# Redesigning a helical minibinder against a DUF4351 protein

The surface that the binder covered was almost entirely helical. It ran along a long helix rich in glycine, leucine and glutamate, continued into an arginine-rich stretch, and took in a neighbouring helix bearing both nonpolar and acidic side chains. The target was a DUF4351 domain-containing protein from Chromatiaceae, and the binder was a 76-residue minibinder with three helices.

Target sequence: MNDLSEVYHMLADNVETWTDQWKRQGLEQGLEQGLEQGLEQGLEQGLEEGRETTRHILSRLARRRFGSEVAEQSRSLLAGISDPEQLEELADQLLLSPDGDTWLTQIKRAT

Starting binder: DAEEAALEFLRRLFRLTRAVARELARVREARRQRGARLSPRERERLARLRAEFRRPLDPQEIRRVNRALDDEERRQ

Structure prediction before any mutation:
Amino acid sequence: MNDLSEVYHMLADNVETWTDQWKRQGLEQGLEQGLEQGLEQGLEQGLEEGRETTRHILSRLARRRFGSEVAEQSRSLLAGISDPEQLEELADQLLLSPDGDTWLTQIKRAT
Amino acid sequence: DAEEAALEFLRRLFRLTRAVARELARVREARRQRGARLSPRERERLARLRAEFRRPLDPQEIRRVNRALDDEERRQ
Repeated sequence: MNDLSEVYHMLADNVETWTDQWKRQGLEQGLEQGLEQGLEQGLEQGLEEGRETTRHILSRLARRRFGSEVAEQSRSLLAGISDPEQLEELADQLLLSPDGDTWLTQIKRAT
Repeated sequence: DAEEAALEFLRRLFRLTRAVARELARVREARRQRGARLSPRERERLARLRAEFRRPLDPQEIRRVNRALDDEERRQ
């Protein structure tokens, strides 16, 4: 009989892979036409996930450089920015900002 | 250091994001003009981009970057 450790690992593995499974399932199933449409939709979902990941990491870096208060404001302001070129420029501006006020000003200009 | 690793991860993500957005826009414009479905070449290009895009969005890669940042914060 399998023990509780084996059941636990099965559950943990399933939780960790749900997003990847949904992406694979959407792209691997369906007729050739459905696969083509699923490919585009999966890429659009990936673009949104990429923007969210970028906002998260920029806010983490802002916390490291300028403290928690600036990071909270960064997260709120960055949520309104969807243009990937603006997010990329903001990543470069983070390095160039000498303080949190300068950084927050750059985000506000992009909104 | 952890900041450099996080920024390098973002630069890689930005390159792939631009490539995907550009190809999707090109494909959609071509279909608008011709009324055609994806050509085999267009489908192959999108599939290759999707495969490349999976790597930086892998939850393990994202967790690695976040863990590196968390470790540096504890040292402060």

All structures were predicted, and all binding outcomes were computed from them rather than measured. Each trial mutated the working design, the best binder so far, and was compared with it. Residues belong to the binder unless marked as the target's.

## Trial 1: E72F

E72, in helix 3, packed against target R64 and formed a salt bridge with it. The E72F variant was predicted to bind far more weakly than the working design and was set aside.

Phenylalanine still touched target R64, but the binder shifted and I62 lost contact with target T53. A ring cannot balance an arginine's charge, so the missing salt bridge probably contributed.

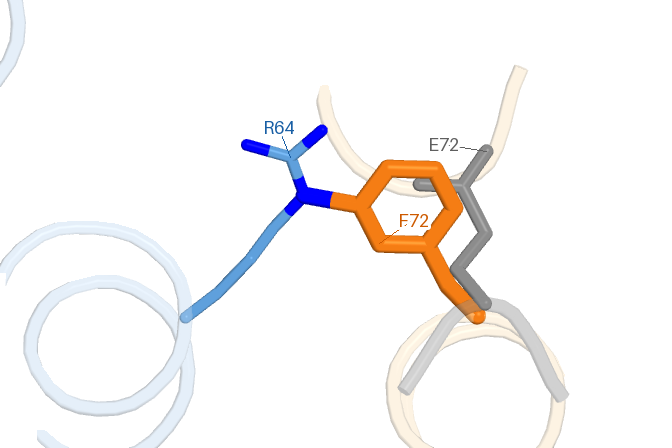
E72F beside target R64, with the old side chain in gray, the new one in orange and the target in blue. Each close-up shows one of several predicted models, with close polar atoms joined by dashes; the text counts only contacts that most of the models share.

## Trial 2: F14Y/R31K

In helix 1, F14 lay against target T54, L87, E88 and A91, while R31 paired with target E40. Predicted affinity for F14Y/R31K went down, and neither mutation was kept.

Tyrosine preserved the packing and added a hydrogen bond to the backbone of target L87, and lysine retained the salt bridge. These contacts do not explain the decline, although burying a hydroxyl can cost more than its hydrogen bond repays.

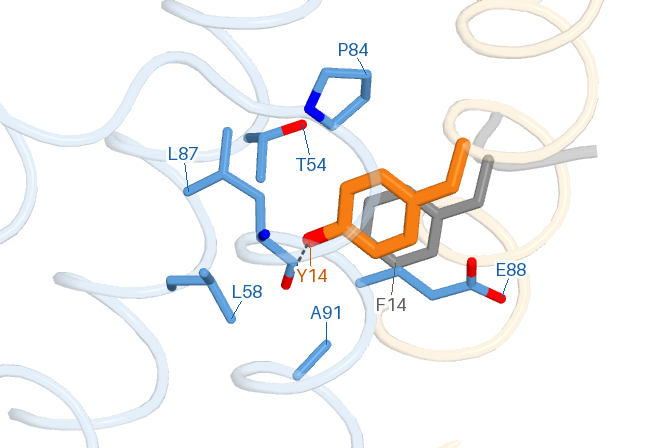
F14Y among target T54, L58, P84, L87, E88 and A91.

## Trial 3: L38N

L38, in the loop after helix 1, rested on target E36. The modelled consequence of L38N for complex formation was negligible, so leucine stayed.

Asparagine made hydrogen bonds to target E36 and E40. Such bonds may gain little when they merely replace bonds to water.

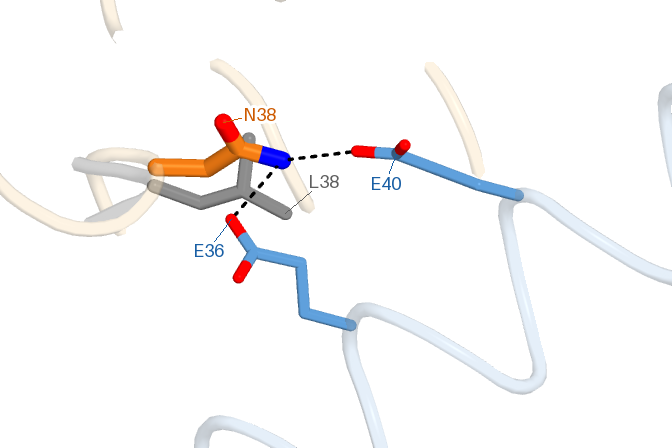
L38N with target E36 and E40.

## Trial 4: L13T/L57E

L13 in helix 1 covered target G50 and T53, and L57 in helix 2 covered target G46 and E49. Against the working design, L13T/L57E was predicted to bind more weakly and was dropped.

Threonine only grazed the target, and glutamate made no lasting contact. Glycines leave hollows on a helix, which the leucines had probably filled, but the cost could not be divided between the mutations.

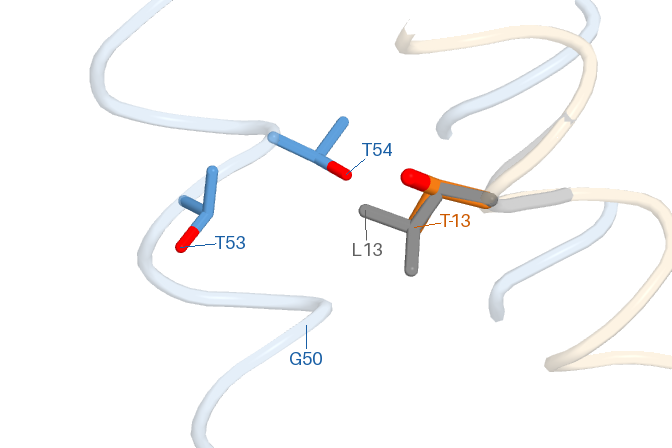
L13T near target G50, T53 and T54.

## Trial 5: L10F

L10, in helix 1, nestled against target T54, I57 and L58. Computed affinity for L10F fell sharply, and leucine was retained.

The ring also reached target L61 and A91, while L13 lost contact with target T53. Phenylalanine was probably too bulky for the site and disturbed the neighbouring fit.

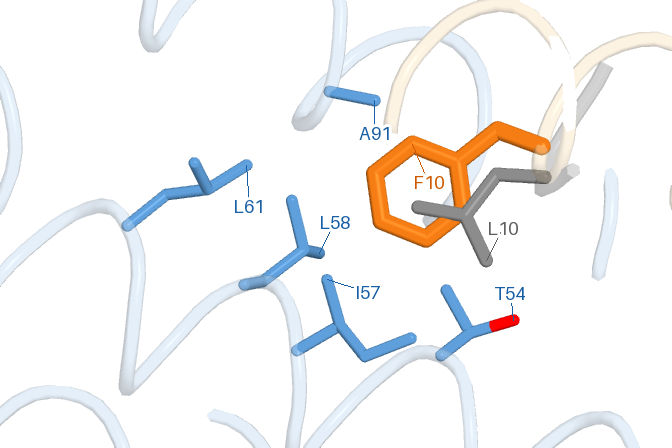
L10F among target T54, I57, L58, L61 and A91.

## Trial 6: A47Q

A47, in helix 2, only brushed target L39. A47Q made no appreciable difference to predicted complex formation and was not adopted.

Glutamine was long enough to pack on target L39, but this seemingly peripheral contact may have buried too little surface to matter.

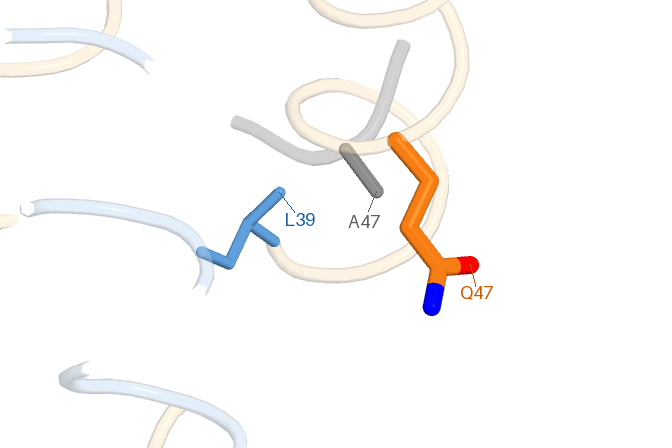
A47Q next to target L39.

## Trial 7: A21E

A21, in helix 1, had no persistent contact with the target. The A21E variant was predicted to bind more tightly and became the working design.

Glutamate packed against target L47. Its methylene groups probably covered nonpolar surface beyond the reach of alanine, and attraction to nearby target R51 may have helped.

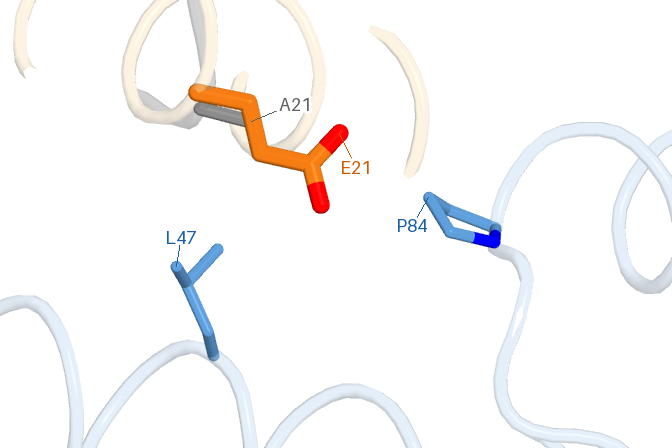
A21E with target L47 and P84.

## Trial 8: R31F/E72V

R31 in helix 1 and E72 in helix 3 formed salt bridges with target E40 and R64, respectively. Predicted affinity for R31F/E72V dropped, and the variant was discarded.

Phenylalanine lay on target E36 and valine on target R64, while R28 took up the pairing with target E40. Like trial 1, the result suggested that nonpolar packing was a poor substitute for the charge of E72, though R31F may have shared the blame.

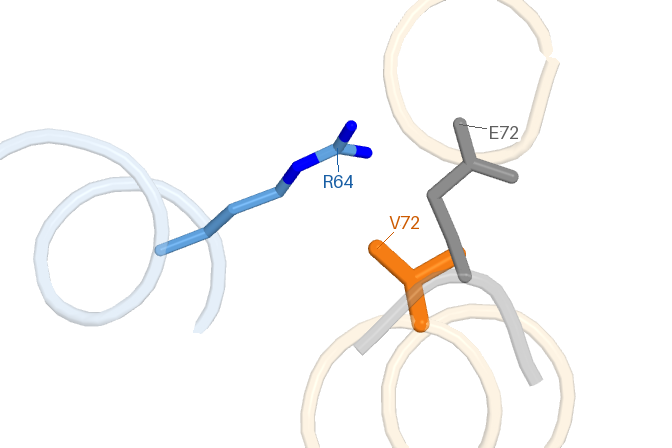
E72V beside target R64.

## Trial 9: R18M/L49N

R18, in helix 1, formed a salt bridge with target E88, and L49, in helix 2, lightly touched target L43. For R18M/L49N, the computed effect on complex formation was a large loss, so neither mutation was carried forward.

The binder shifted, methionine settled on target P84 and E85, and asparagine held no contact. Losing the salt bridge may have loosened the interface, or asparagine, a poor helix former, may have unsettled helix 2.

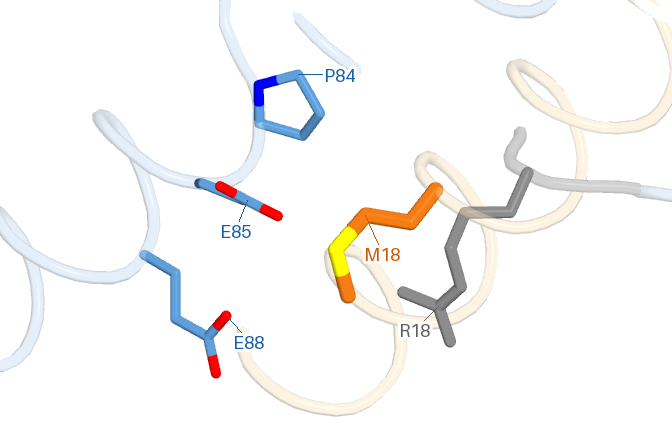
R18M with target P84, E85 and E88, the old binder superimposed on the new pose.

## Trial 10: L7M

L7, in helix 1, packed against target L61 and L95. The L7M variant and the working design were predicted to bind about equally, and leucine remained.

Methionine kept the contact with target L95 and exchanged target L61 for A91. This nonpolar patch apparently accepted either side chain.

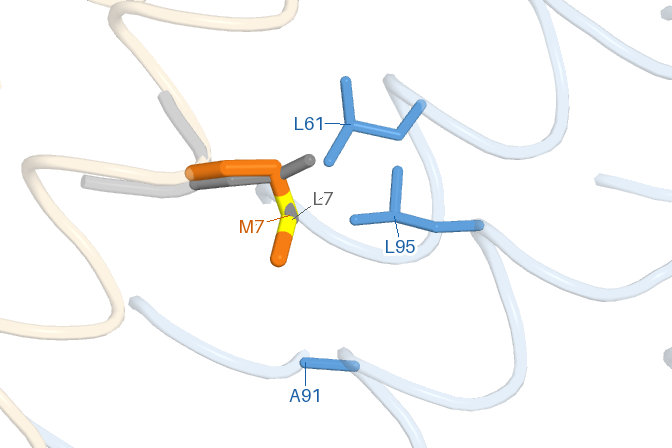
L7M among target L61, A91 and L95.

## Trial 11: T17M/R43V

T17, in helix 1, touched target L47 and P84, while R43, in helix 2, skimmed target E32, E36 and L39. Predicted affinity for T17M/R43V stayed about level, and the pair was not kept.

Methionine extended the packing to target G50 and R51, whereas valine made only glancing contacts. Both mutations may have been neutral, or a gain from one may have offset a loss from the other.

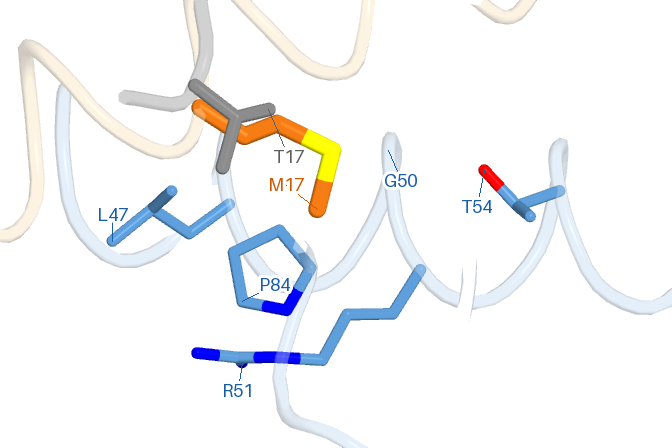
T17M among target L47, G50, R51, T54 and P84.

## Trial 12: R28Q

R28, in helix 1, formed a salt bridge with target E44. R28Q left modelled complex formation essentially unchanged and was passed over.

Glutamine scarcely reached target E44, and L24 gained contact with target E40. The salt bridge was evidently dispensable, perhaps because water weakened it.

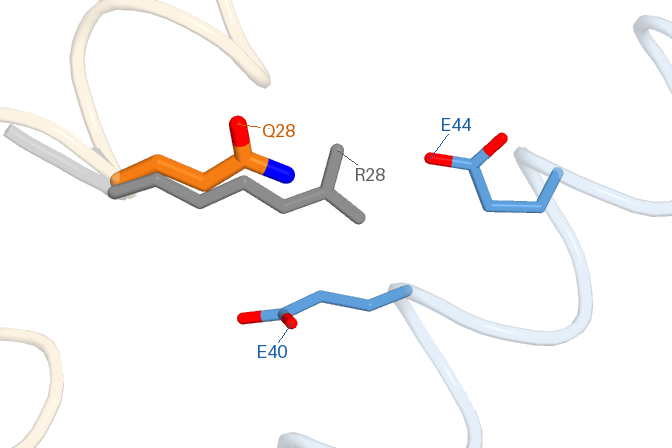
R28Q near target E40 and E44.

## Trial 13: L46K

L46, in helix 2, packed against target L43. Compared with the working design, L46K was predicted to bind much more weakly and was rejected.

Lysine touched target L39 instead, R50 lost its contact there, and R37 lost a salt bridge with target E32. Despite the surrounding glutamates, this leucine patch was probably too nonpolar to accommodate a charge.

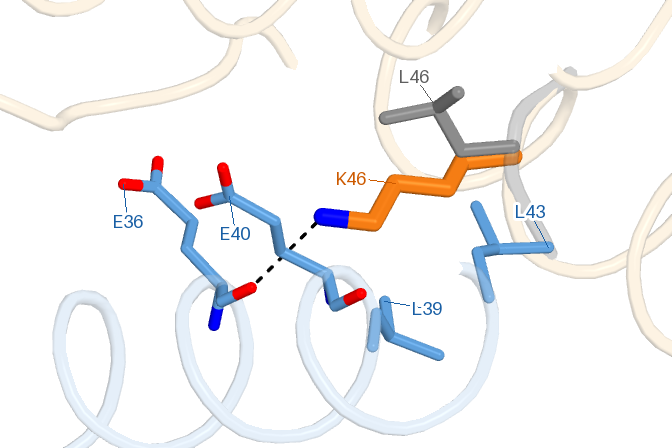
L46K with target E36, L39, E40 and L43.

## Trial 14: F14L/T17M

In helix 1, F14 contacted target T54, L87, E88 and A91, and T17 contacted target L47 and P84. Computed affinity for F14L/T17M rose, making this variant the working design.

Leucine traded target A91 for P84, and methionine again extended to target G50 and R51. The smaller residue at 14 may have complemented the longer one a helical turn away. Neither was tried alone, so the credit belonged to the pair.

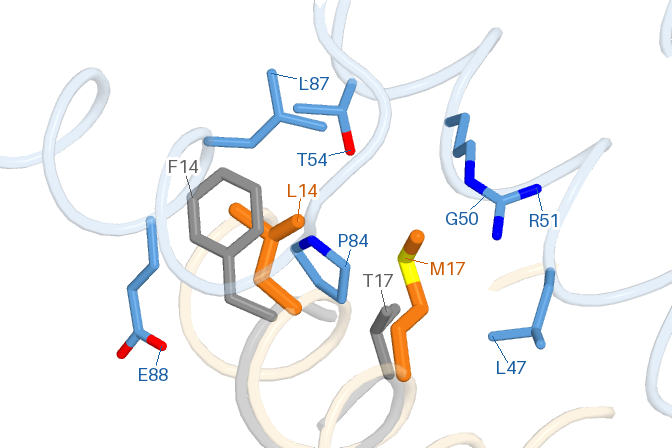
F14L and T17M with target L47, G50, R51, T54, P84, L87 and E88, the old binder superimposed on the new pose.

## Trial 15: L13A/E73D

L13, in helix 1, covered target G50 and T53, and E73, in helix 3, lay against target R64. The predicted consequence of L13A/E73D for complex formation was a loss, and the working design stood.

Aspartate gained a salt bridge with target R64, but alanine no longer reached the target, and F9 lost contact with target T53. Together with trial 4, this pointed to a need for bulk at 13, although both trials included another mutation.

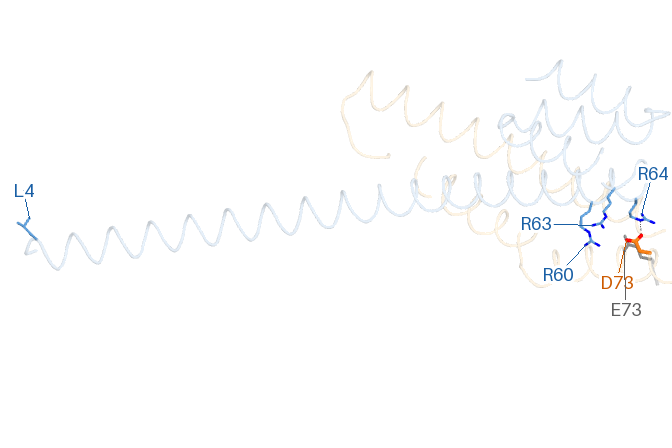
E73D near target L4, R60, R63 and R64.

## Trial 16: F53M

F53, in helix 2, packed against target L43, G46 and L47. The F53M variant was predicted to bind more tightly than the working design and replaced it.

Methionine kept only the contact with target G46, and R43 gained a salt bridge with target E36. The reduced packing does not explain the gain, but a flexible side chain may have let helix 2 sit more comfortably.

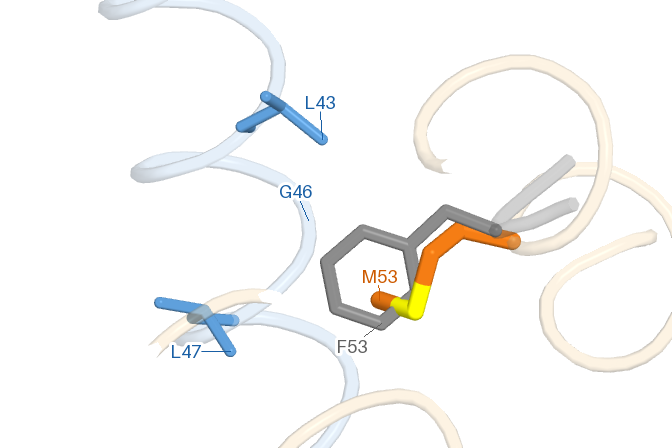
F53M with target L43, G46 and L47.

## Trial 17: E3R

E3, in helix 1, packed on target L61 and R65 and formed salt bridges with target R64 and R65. Predicted affinity for E3R remained about the same, and glutamate was retained.

Arginine packed on target L61 and R64, bringing like charges together. The contacts leave this tolerance unexplained, though a residue near the chain end may be exposed enough for water to screen the repulsion.

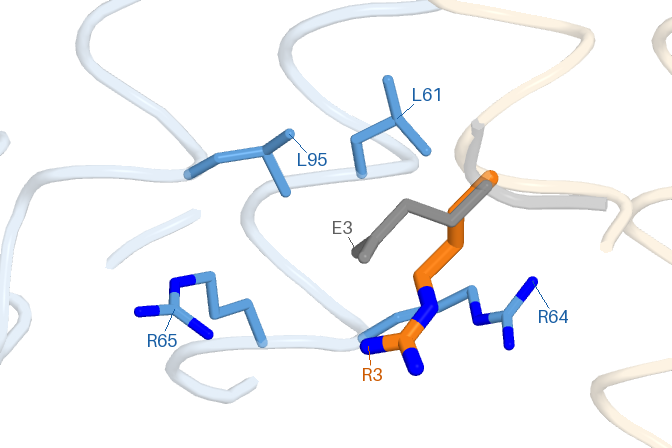
E3R among target L61, R64, R65 and L95.

## The final design

The best design carried F14L, T17M, A21E and F53M. It was predicted to bind far more tightly than the starting binder, with a confidently modelled interface in which E21 also formed a salt bridge with target R51.

Final binder: DAEEAALEFLRRLLRLMRAVERELARVREARRQRGARLSPRERERLARLRAEMRRPLDPQEIRRVNRALDDEERRQ

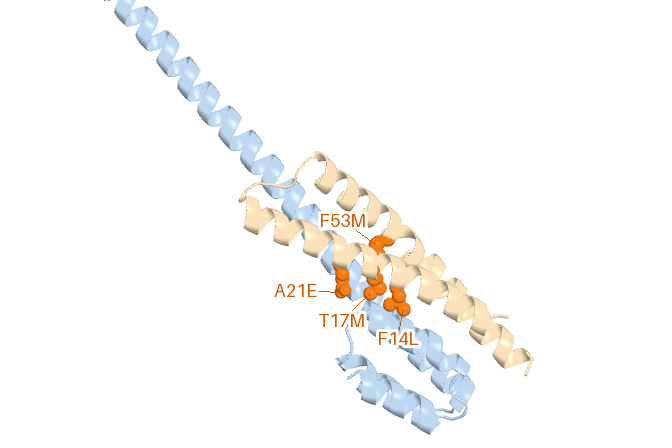
The final complex, with the target in pale blue, the binder in pale orange and the mutated side chains as orange spheres.

## What this target wants from a binder

The predictions favored a well-fitted nonpolar face on helix 1. That meant leucine at 10 against target T54, I57 and L58, probably leucine at 13 over target G50, and the combination of L14 and M17 beside target P84. Glutamate at 21 extended the face across target L47. On helix 2, they favored leucine at 46 against target L43 and methionine at 53 over target G46.

Among charged positions, the predictions most clearly supported glutamate at 72, opposite target R64. Arginine at 18, opposite target E88, also appeared worth keeping, although it was never changed alone. Positions 3, 7, 28, 38 and 47 tolerated the replacements tried.

The predictions argued against an aromatic ring at 10, a charge at 46, a nonpolar residue at 72 and, less certainly, a short side chain at 13. Extra contacts alone were a poor guide: at 10, 53 and possibly 14, the models preferred leucine or methionine to a larger ring.